The target is bacterial uS4, a protein of the small ribosomal subunit.

Target sequence: MSEYGQQLREKQKLRWMYGLNERQFQNLFIRAGKLREGTHGDNFMIMLEQRLDNLVFRLGLATTRPQARQLVNHGHVTVDGKRVDIPSYEVQPGQVIGLRERSQNLTIVNDALEATVSRPAYVTFDDNKKEGSLVRLPQREELEPEIDEALVVEYYNQKL

Starting design, a 71-residue minibinder: PPFDFPPYDNAKNPDLQVAYAALQMLRAEAAAAGDDDDADDVRAEARELLEFVRSIGPDDDLERAIRELIR

This is the structural model for those sequences.
Amino acid sequence: MSEYGQQLREKQKLRWMYGLNERQFQNLFIRAGKLREGTHGDNFMIMLEQRLDNLVFRLGLATTRPQARQLVNHGHVTVDGKRVDIPSYEVQPGQVIGLRERSQNLTIVNDALEATVSRPAYVTFDDNKKEGSLVRLPQREELEPEIDEALVVEYYNQKL
Amino acid sequence: PPFDFPPYDNAKNPDLQVAYAALQMLRAEAAAAGDDDDADDVRAEARELLEFVRSIGPDDDLERAIRELIR
Repeated sequence: MSEYGQQLREKQKLRWMYGLNERQFQNLFIRAGKLREGTHGDNFMIMLEQRLDNLVFRLGLATTRPQARQLVNHGHVTVDGKRVDIPSYEVQPGQVIGLRERSQNLTIVNDALEATVSRPAYVTFDDNKKEGSLVRLPQREELEPEIDEALVVEYYNQKL
Repeated sequence: PPFDFPPYDNAKNPDLQVAYAALQMLRAEAAAAGDDDDADDVRAEARELLEFVRSIGPDDDLERAIRELIR
């Protein structure tokens, strides 16, 4: 496989994994490149993880990222007690993700929670309140170790 | 209705896990497509996904599911 083909394949794998369209993915990549500290690739991976729809999935409130996105889009999810229906909302450490009162007993949520075996170390979850939080930013090595984010950065360097 | 594909063992083939995630995403985008341009974008990406799946090994059920998005 050519060098360009390897870069494209890695970019598609990462984008598919997080379930973003090309516009969303590229826009987030550009934003990650504006950060003053950290490498572009590490910052991009971390910002992908910080998406509200992704964290709803990581907390076990949904079984898949598309289902998590639907929960967010349909207004079932709160951040710090306020409803947020933007899947791309960037959750900061210390913020609490929960469900609006009417959504506490959704069958799909309860089924997802029952299926949850473990959660990442950078989140906490309270089973009684059905609330979780991002307690710190993840380290790169905690995120998708099979993805070579340097290839993704190289792909977009050619495109710029 | 819930996502009803058989689970695939992550430990055995992480590339197939990526392909199932992509299929789930594309099905959701197909259902949400608001115009013909959005539907064409889903079909184009499904063709790309089909080539990816063929490159990692034969999987008749997964390929069939992807082809349904291309129509």

The site is largely helical. Target W16 offers a broad aromatic surface, flanked by the positively charged R9, K13 and R15. The binder's first two helices initially meet this patch with nonpolar and acidic side chains. All structures and binding effects here are computed predictions, not measurements.

Every edit is to the binder, and each variant is compared with the working design, the best one so far.

## Variant 1

In helix 2, binder E45 forms a salt bridge with target R15 and a hydrogen bond with W16, while binder I56 grazes target R9. Would E45W with I56E make the binder better?

Prediction: Probably not; it looks far worse. No reliable bound arrangement emerges. Losing the charge pair with target R15 is a plausible cause, but the two edits cannot be separated.

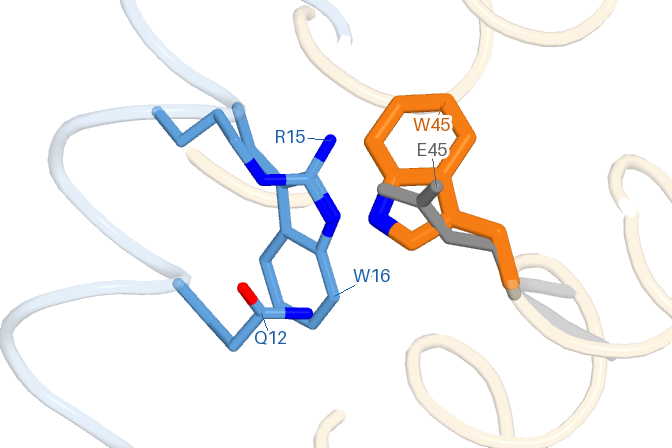
E45W overlaid on the earlier pose near target Q12, R15 and W16, with the old side chain gray, the new one orange and target residues blue. In every panel, a dashed line is a polar contact in that particular model; the discussion ignores those that don't recur across predictions.

## Variant 2

Binder L49, in helix 2, rests against target W16. Should the L49M variant bind worse than the working design?

Prediction: Yes, it is expected to bind far worse, and its placement becomes uncertain. Methionine is also nonpolar, so the branched shape of leucine may be what suits the tryptophan ring.

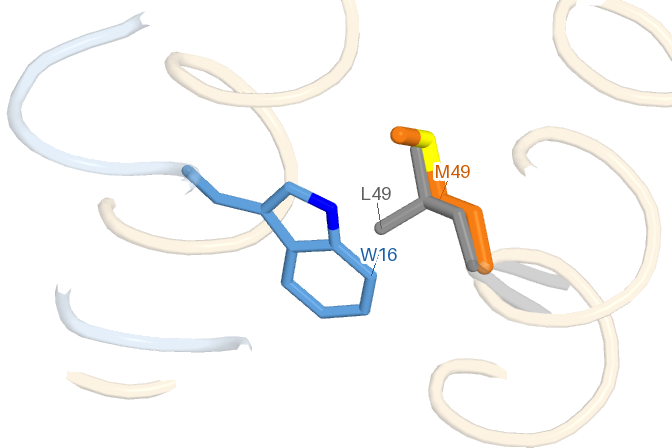
L49M overlaid on the earlier pose beside target W16.

## Variant 3

Binder E29, in helix 1, only brushes target N21, as binder I56 does target R9. Is E29D with I56L expected to enhance or reduce affinity?

Prediction: It is expected to reduce it. The binder adopts a different pose, in which D29 pairs with target R15 and binder L56 makes no lasting contact. The new salt bridge apparently does not compensate for the rearrangement.

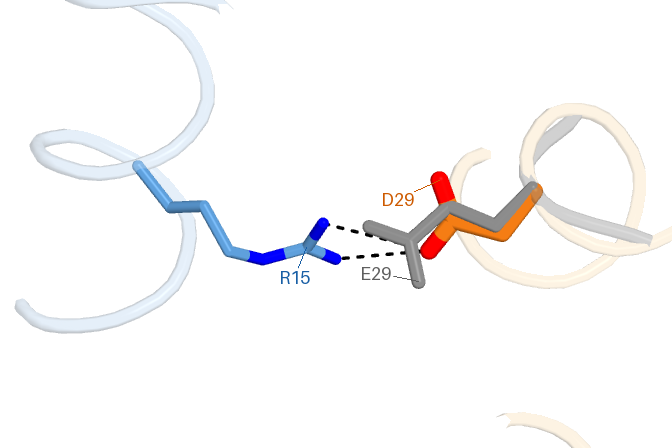
E29D near target R15, with the old binder overlaid on the new pose.

## Variant 4

In helix 1, binder P14 has no consistent target contact and M25 lies against target G19. Binder I56 grazes target R9. What is the net effect of P14R, M25Y and I56V?

Prediction: A net gain in modelled binding, and all three edits carry forward. Binder R14 forms a salt bridge with target E144 and touches E146. Binder Y25 spreads across target Y18, G19, R65, P66 and R69, while binder V56 remains marginal. The pose shifts, parting binder Q24 from target T64 and binder E48 from its packing against target Q12. Both the ring's reach and the charge pair could contribute.

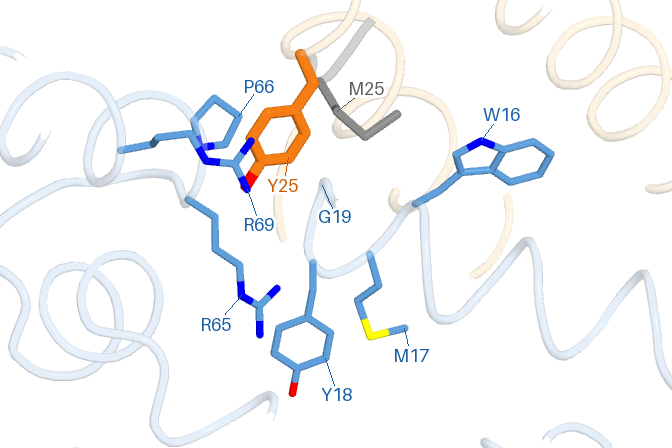
M25Y among target W16, M17, Y18, G19, R65, P66 and R69.

## Variant 5

Binder Y8, in a loop, skims target E146. Binder V18, in helix 1, contacts target K13 and W16, and binder Y25 covers the patch around target G19 and P66. Is it true that Y8Q, V18Q and Y25P together would impair recognition?

Prediction: True; computed recognition suffers greatly, with no dependable pose. Proline removes the ring and may disrupt helix 1, while glutamine makes a nonpolar contact polar. No single edit can be blamed.

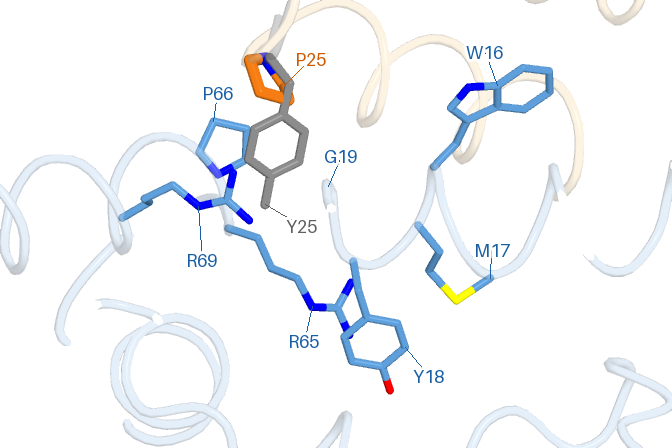
Y25P overlaid on the earlier pose near target Y18, G19, R65, P66 and R69.

## Variant 6

Binder Q24, in helix 1, now leans on target P66. Can you say whether the binder attaches better after Q24E?

Prediction: Yes, it is predicted to attach better, and Q24E joins the working design. E24 keeps the contact with target P66 and adds packing and a hydrogen bond to T64, although binder E48 slips off target W16. A carboxylate is a strong hydrogen-bond acceptor and may also suit the target's nearby arginines.

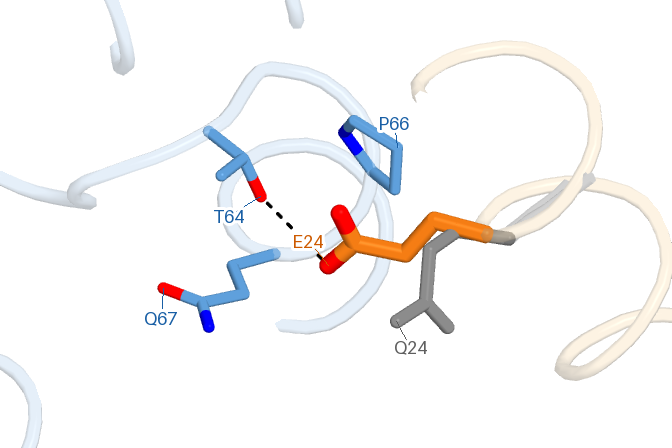
Q24E beside target T64, P66 and Q67.

## Variant 7

Binder Y25 now also hydrogen-bonds to the backbone of target Y18, and binder L49 still meets target W16. Would Y25R with L49I improve the binder?

Prediction: Probably not; it looks much worse. The binder has no convincing placement. Arginine would bring positive charge close to target R65 and R69, and isoleucine branches differently from leucine, so either edit could hurt.

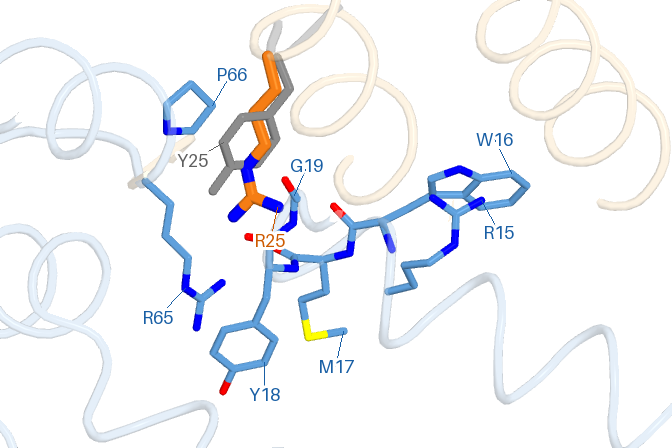
Y25R overlaid on the earlier pose near target Y18, G19, R65 and P66.

## Variant 8

The ring of binder Y25 spans target Y18, G19, R65, P66 and R69. Should the Y25L variant bind worse than the working design?

Prediction: Yes, modelled binding is far worse. L25 reaches only target G19 and L20. As the pose shifts, binder E24 loses its hydrogen bond to target T64 and binder E48 its salt bridge to target R15, despite some new packing elsewhere. This lone edit suggests that nonpolar character cannot replace tyrosine's reach and hydrogen bonding.

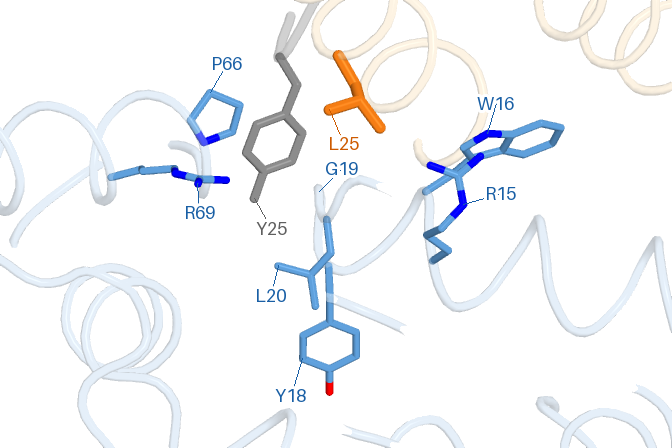
Y25L near target Y18, G19, L20, P66 and R69.

## Variant 9

Binder Y25 bonds to the backbone of target Y18, and binder E45 engages target R15 and W16. Is Y25I with E45F expected to raise or lower affinity?

Prediction: It is expected to lower it sharply. No trustworthy complex results. Both replacements lack hydrogen-bonding groups, which probably weakens the hold of both helices at once.

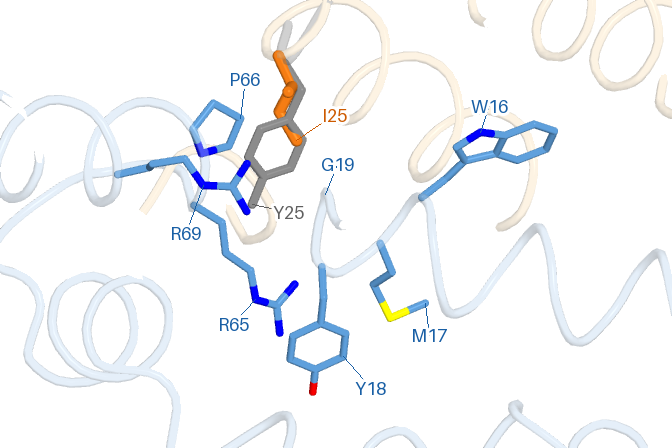
Y25I overlaid on the earlier pose near target Y18, G19, R65, P66 and R69.

## Variant 10

Binder A28, in helix 1, just reaches target Q70. Binder F52, in helix 2, lies across target R9, K13 and W16. What is the net effect of A28T with F52Y?

Prediction: Essentially no net effect on computed binding, so the working design stays. Y52 keeps the same partners, suggesting room for a hydroxyl, and T28 grazes target P66. In the shifted pose, binder Y25 gives up target Y18 and R65 but gains L20. Added packing by binder V18 and E48 may offset the losses.

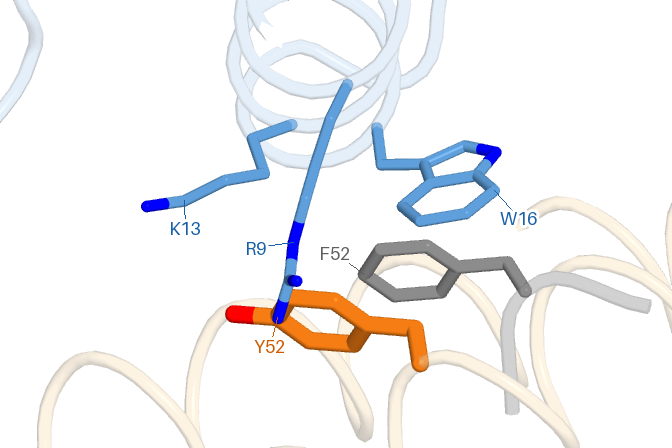
F52Y against target R9, K13 and W16.

## Variant 11

Binder L49 sits against the ring of target W16. Is it true that L49Y would impair recognition?

Prediction: True; recognition is predicted to weaken. Y49 still contacts target W16, but the binder moves. Its E24 and Y25 lose their hydrogen bonds to the target, although new contacts appear, including binder Y8 with target P145. The bulkier side chain may push helix 1 out of register.

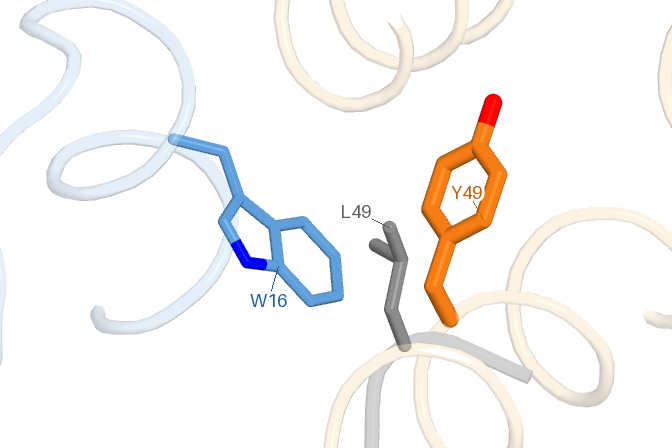
L49Y beside target W16.

## Variant 12

Binder Y25 covers target G19 and its surroundings, binder A28 brushes target Q70, and binder A33, in a loop, has no regular target partner. Does the binder attach better after Y25E, A28R and A33G?

Prediction: No, it is expected to attach far less well, and no clear pose is found. Glutamate might seem suited to target R65 and R69, but probably cannot replace the ring's packing. The other edits may share responsibility.

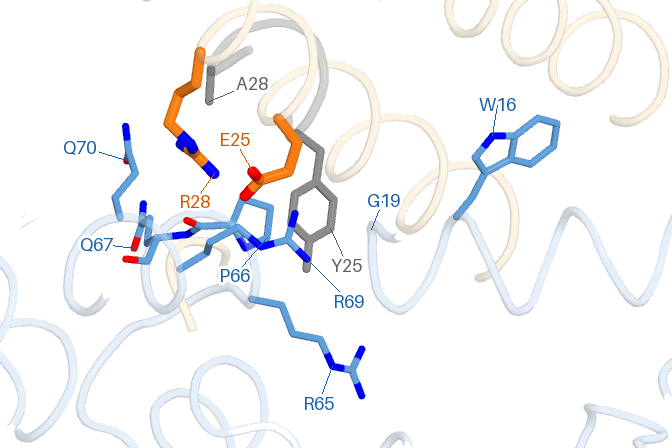
Y25E and A28R overlaid on the earlier pose near target G19, R65, P66, R69 and Q70.

## Variant 13

Binder A22, in helix 1, nestles against target W16, while binder E45 bonds to target R15 and W16. Would A22Y with E45K make a better binder?

Prediction: Probably not; it looks far worse. The bound geometry is left unresolved. Tyrosine may crowd target W16, and lysine would turn attraction to target R15 into repulsion.

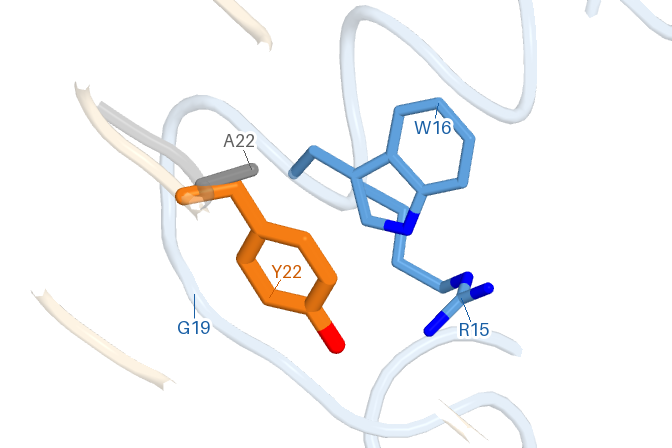
A22Y near target R15, W16 and G19.

## Variant 14

Binder Y25 links the target's Y18 and P66 regions, and binder L49 touches target W16. Should Y25M with L49M bind worse than the working design?

Prediction: Yes, predicted binding is much worse, with no credible placement. Position 25 loses its ring, and L49M was already damaging alone in the starting design, so both edits plausibly contribute.

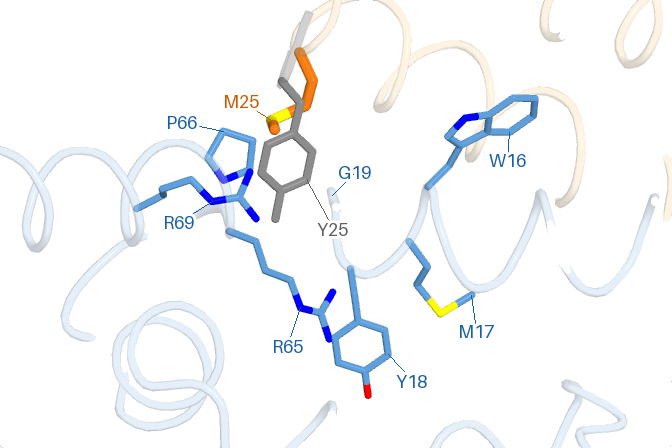
Y25M among target Y18, G19, R65, P66 and R69.

## Variant 15

Binder D9, in a loop, makes no persistent target contact, and A28 scarcely meets target Q70. Is D9P with A28L expected to enhance or reduce affinity?

Prediction: It is expected to enhance it, and both edits carry forward. L28 settles against target P66 and Q70, while binder P9 still lacks a steady partner. The pose shifts, adding packing between binder Y8, V18 and E48 and target T64, W16 and Q12, respectively. Binder E48 loses its salt bridge to target R15. Leucine may fill unused space and proline may stiffen the loop, but neither is tested alone.

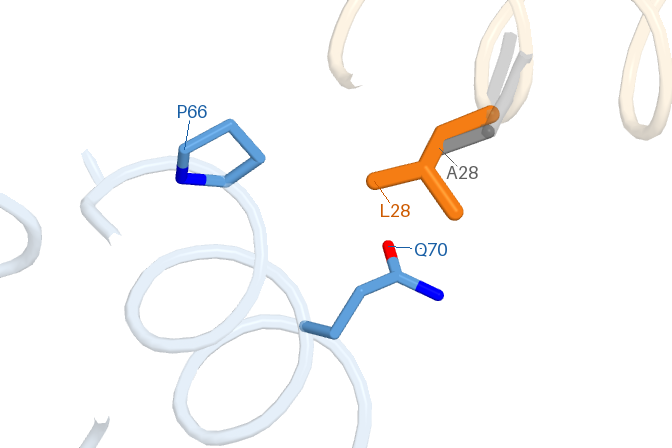
A28L beside target P66 and Q70.

## Variant 16

Binder D4, in a loop, skims target R58 and E144. Binder A22 meets target W16, and binder Y25 hydrogen-bonds to the backbone of target Y18. What is the net effect of D4W, A22V and Y25F?

Prediction: A net loss in modelled binding. W4 finds no stable contact, and V22 still meets target W16. Binder F25 keeps the ring's packing partners but lacks the hydrogen bond. The missing hydroxyl is a reasonable suspect, though the other edits could also matter.

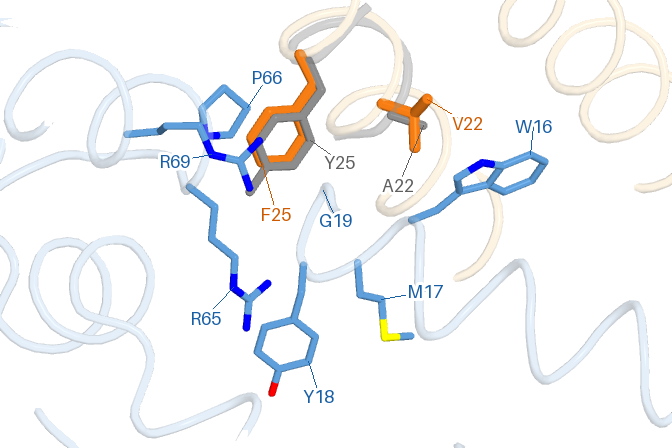
Y25F and A22V near target W16, Y18, G19, R65, P66 and R69.

## What this target wants

The best design is variant 15, predicted to be far better than the start. It carries D9P, P14R, Q24E, M25Y, A28L and I56V.

Final sequence: PPFDFPPYPNAKNRDLQVAYAALEYLRLEAAAAGDDDDADDVRAEARELLEFVRSVGPDDDLERAIRELIR

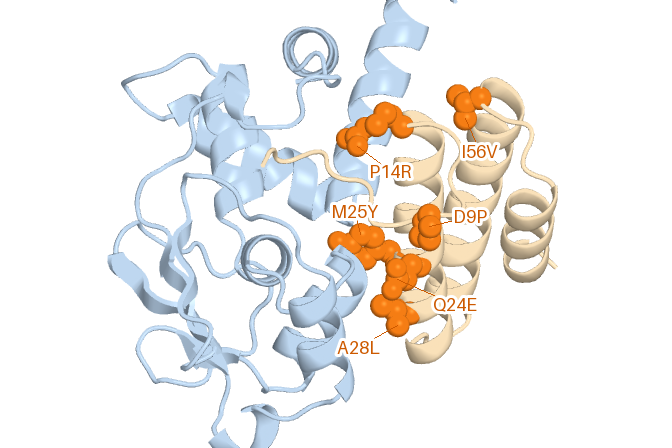
The final complex, with the target pale blue, the binder pale orange and side chains that differ from the start as orange spheres.

The predictions favor a close nonpolar fit around target W16, supplied by binder V18, A22, L49 and F52. Leucine is the best residue tried at 49, while 52 appears to accept either phenylalanine or tyrosine. Complementary charges border this core: binder D15 pairs with target K13, binder E45 with target R15, and binder R14 with target E146.

Along helix 1, they favor tyrosine at 25, whose ring bridges two stretches of the target and whose hydroxyl reaches the backbone of target Y18. Glutamate at 24 adds a hydrogen bond to target T64, and leucine at 28 covers target P66 and Q70, though its benefit is seen only alongside D9P.

The clearest things to avoid are leucine at binder position 25 and methionine or tyrosine at 49. Every other replacement of Y25 also accompanies weaker predicted binding, as does removing the acid at 45 or enlarging A22, but that evidence comes from combined edits.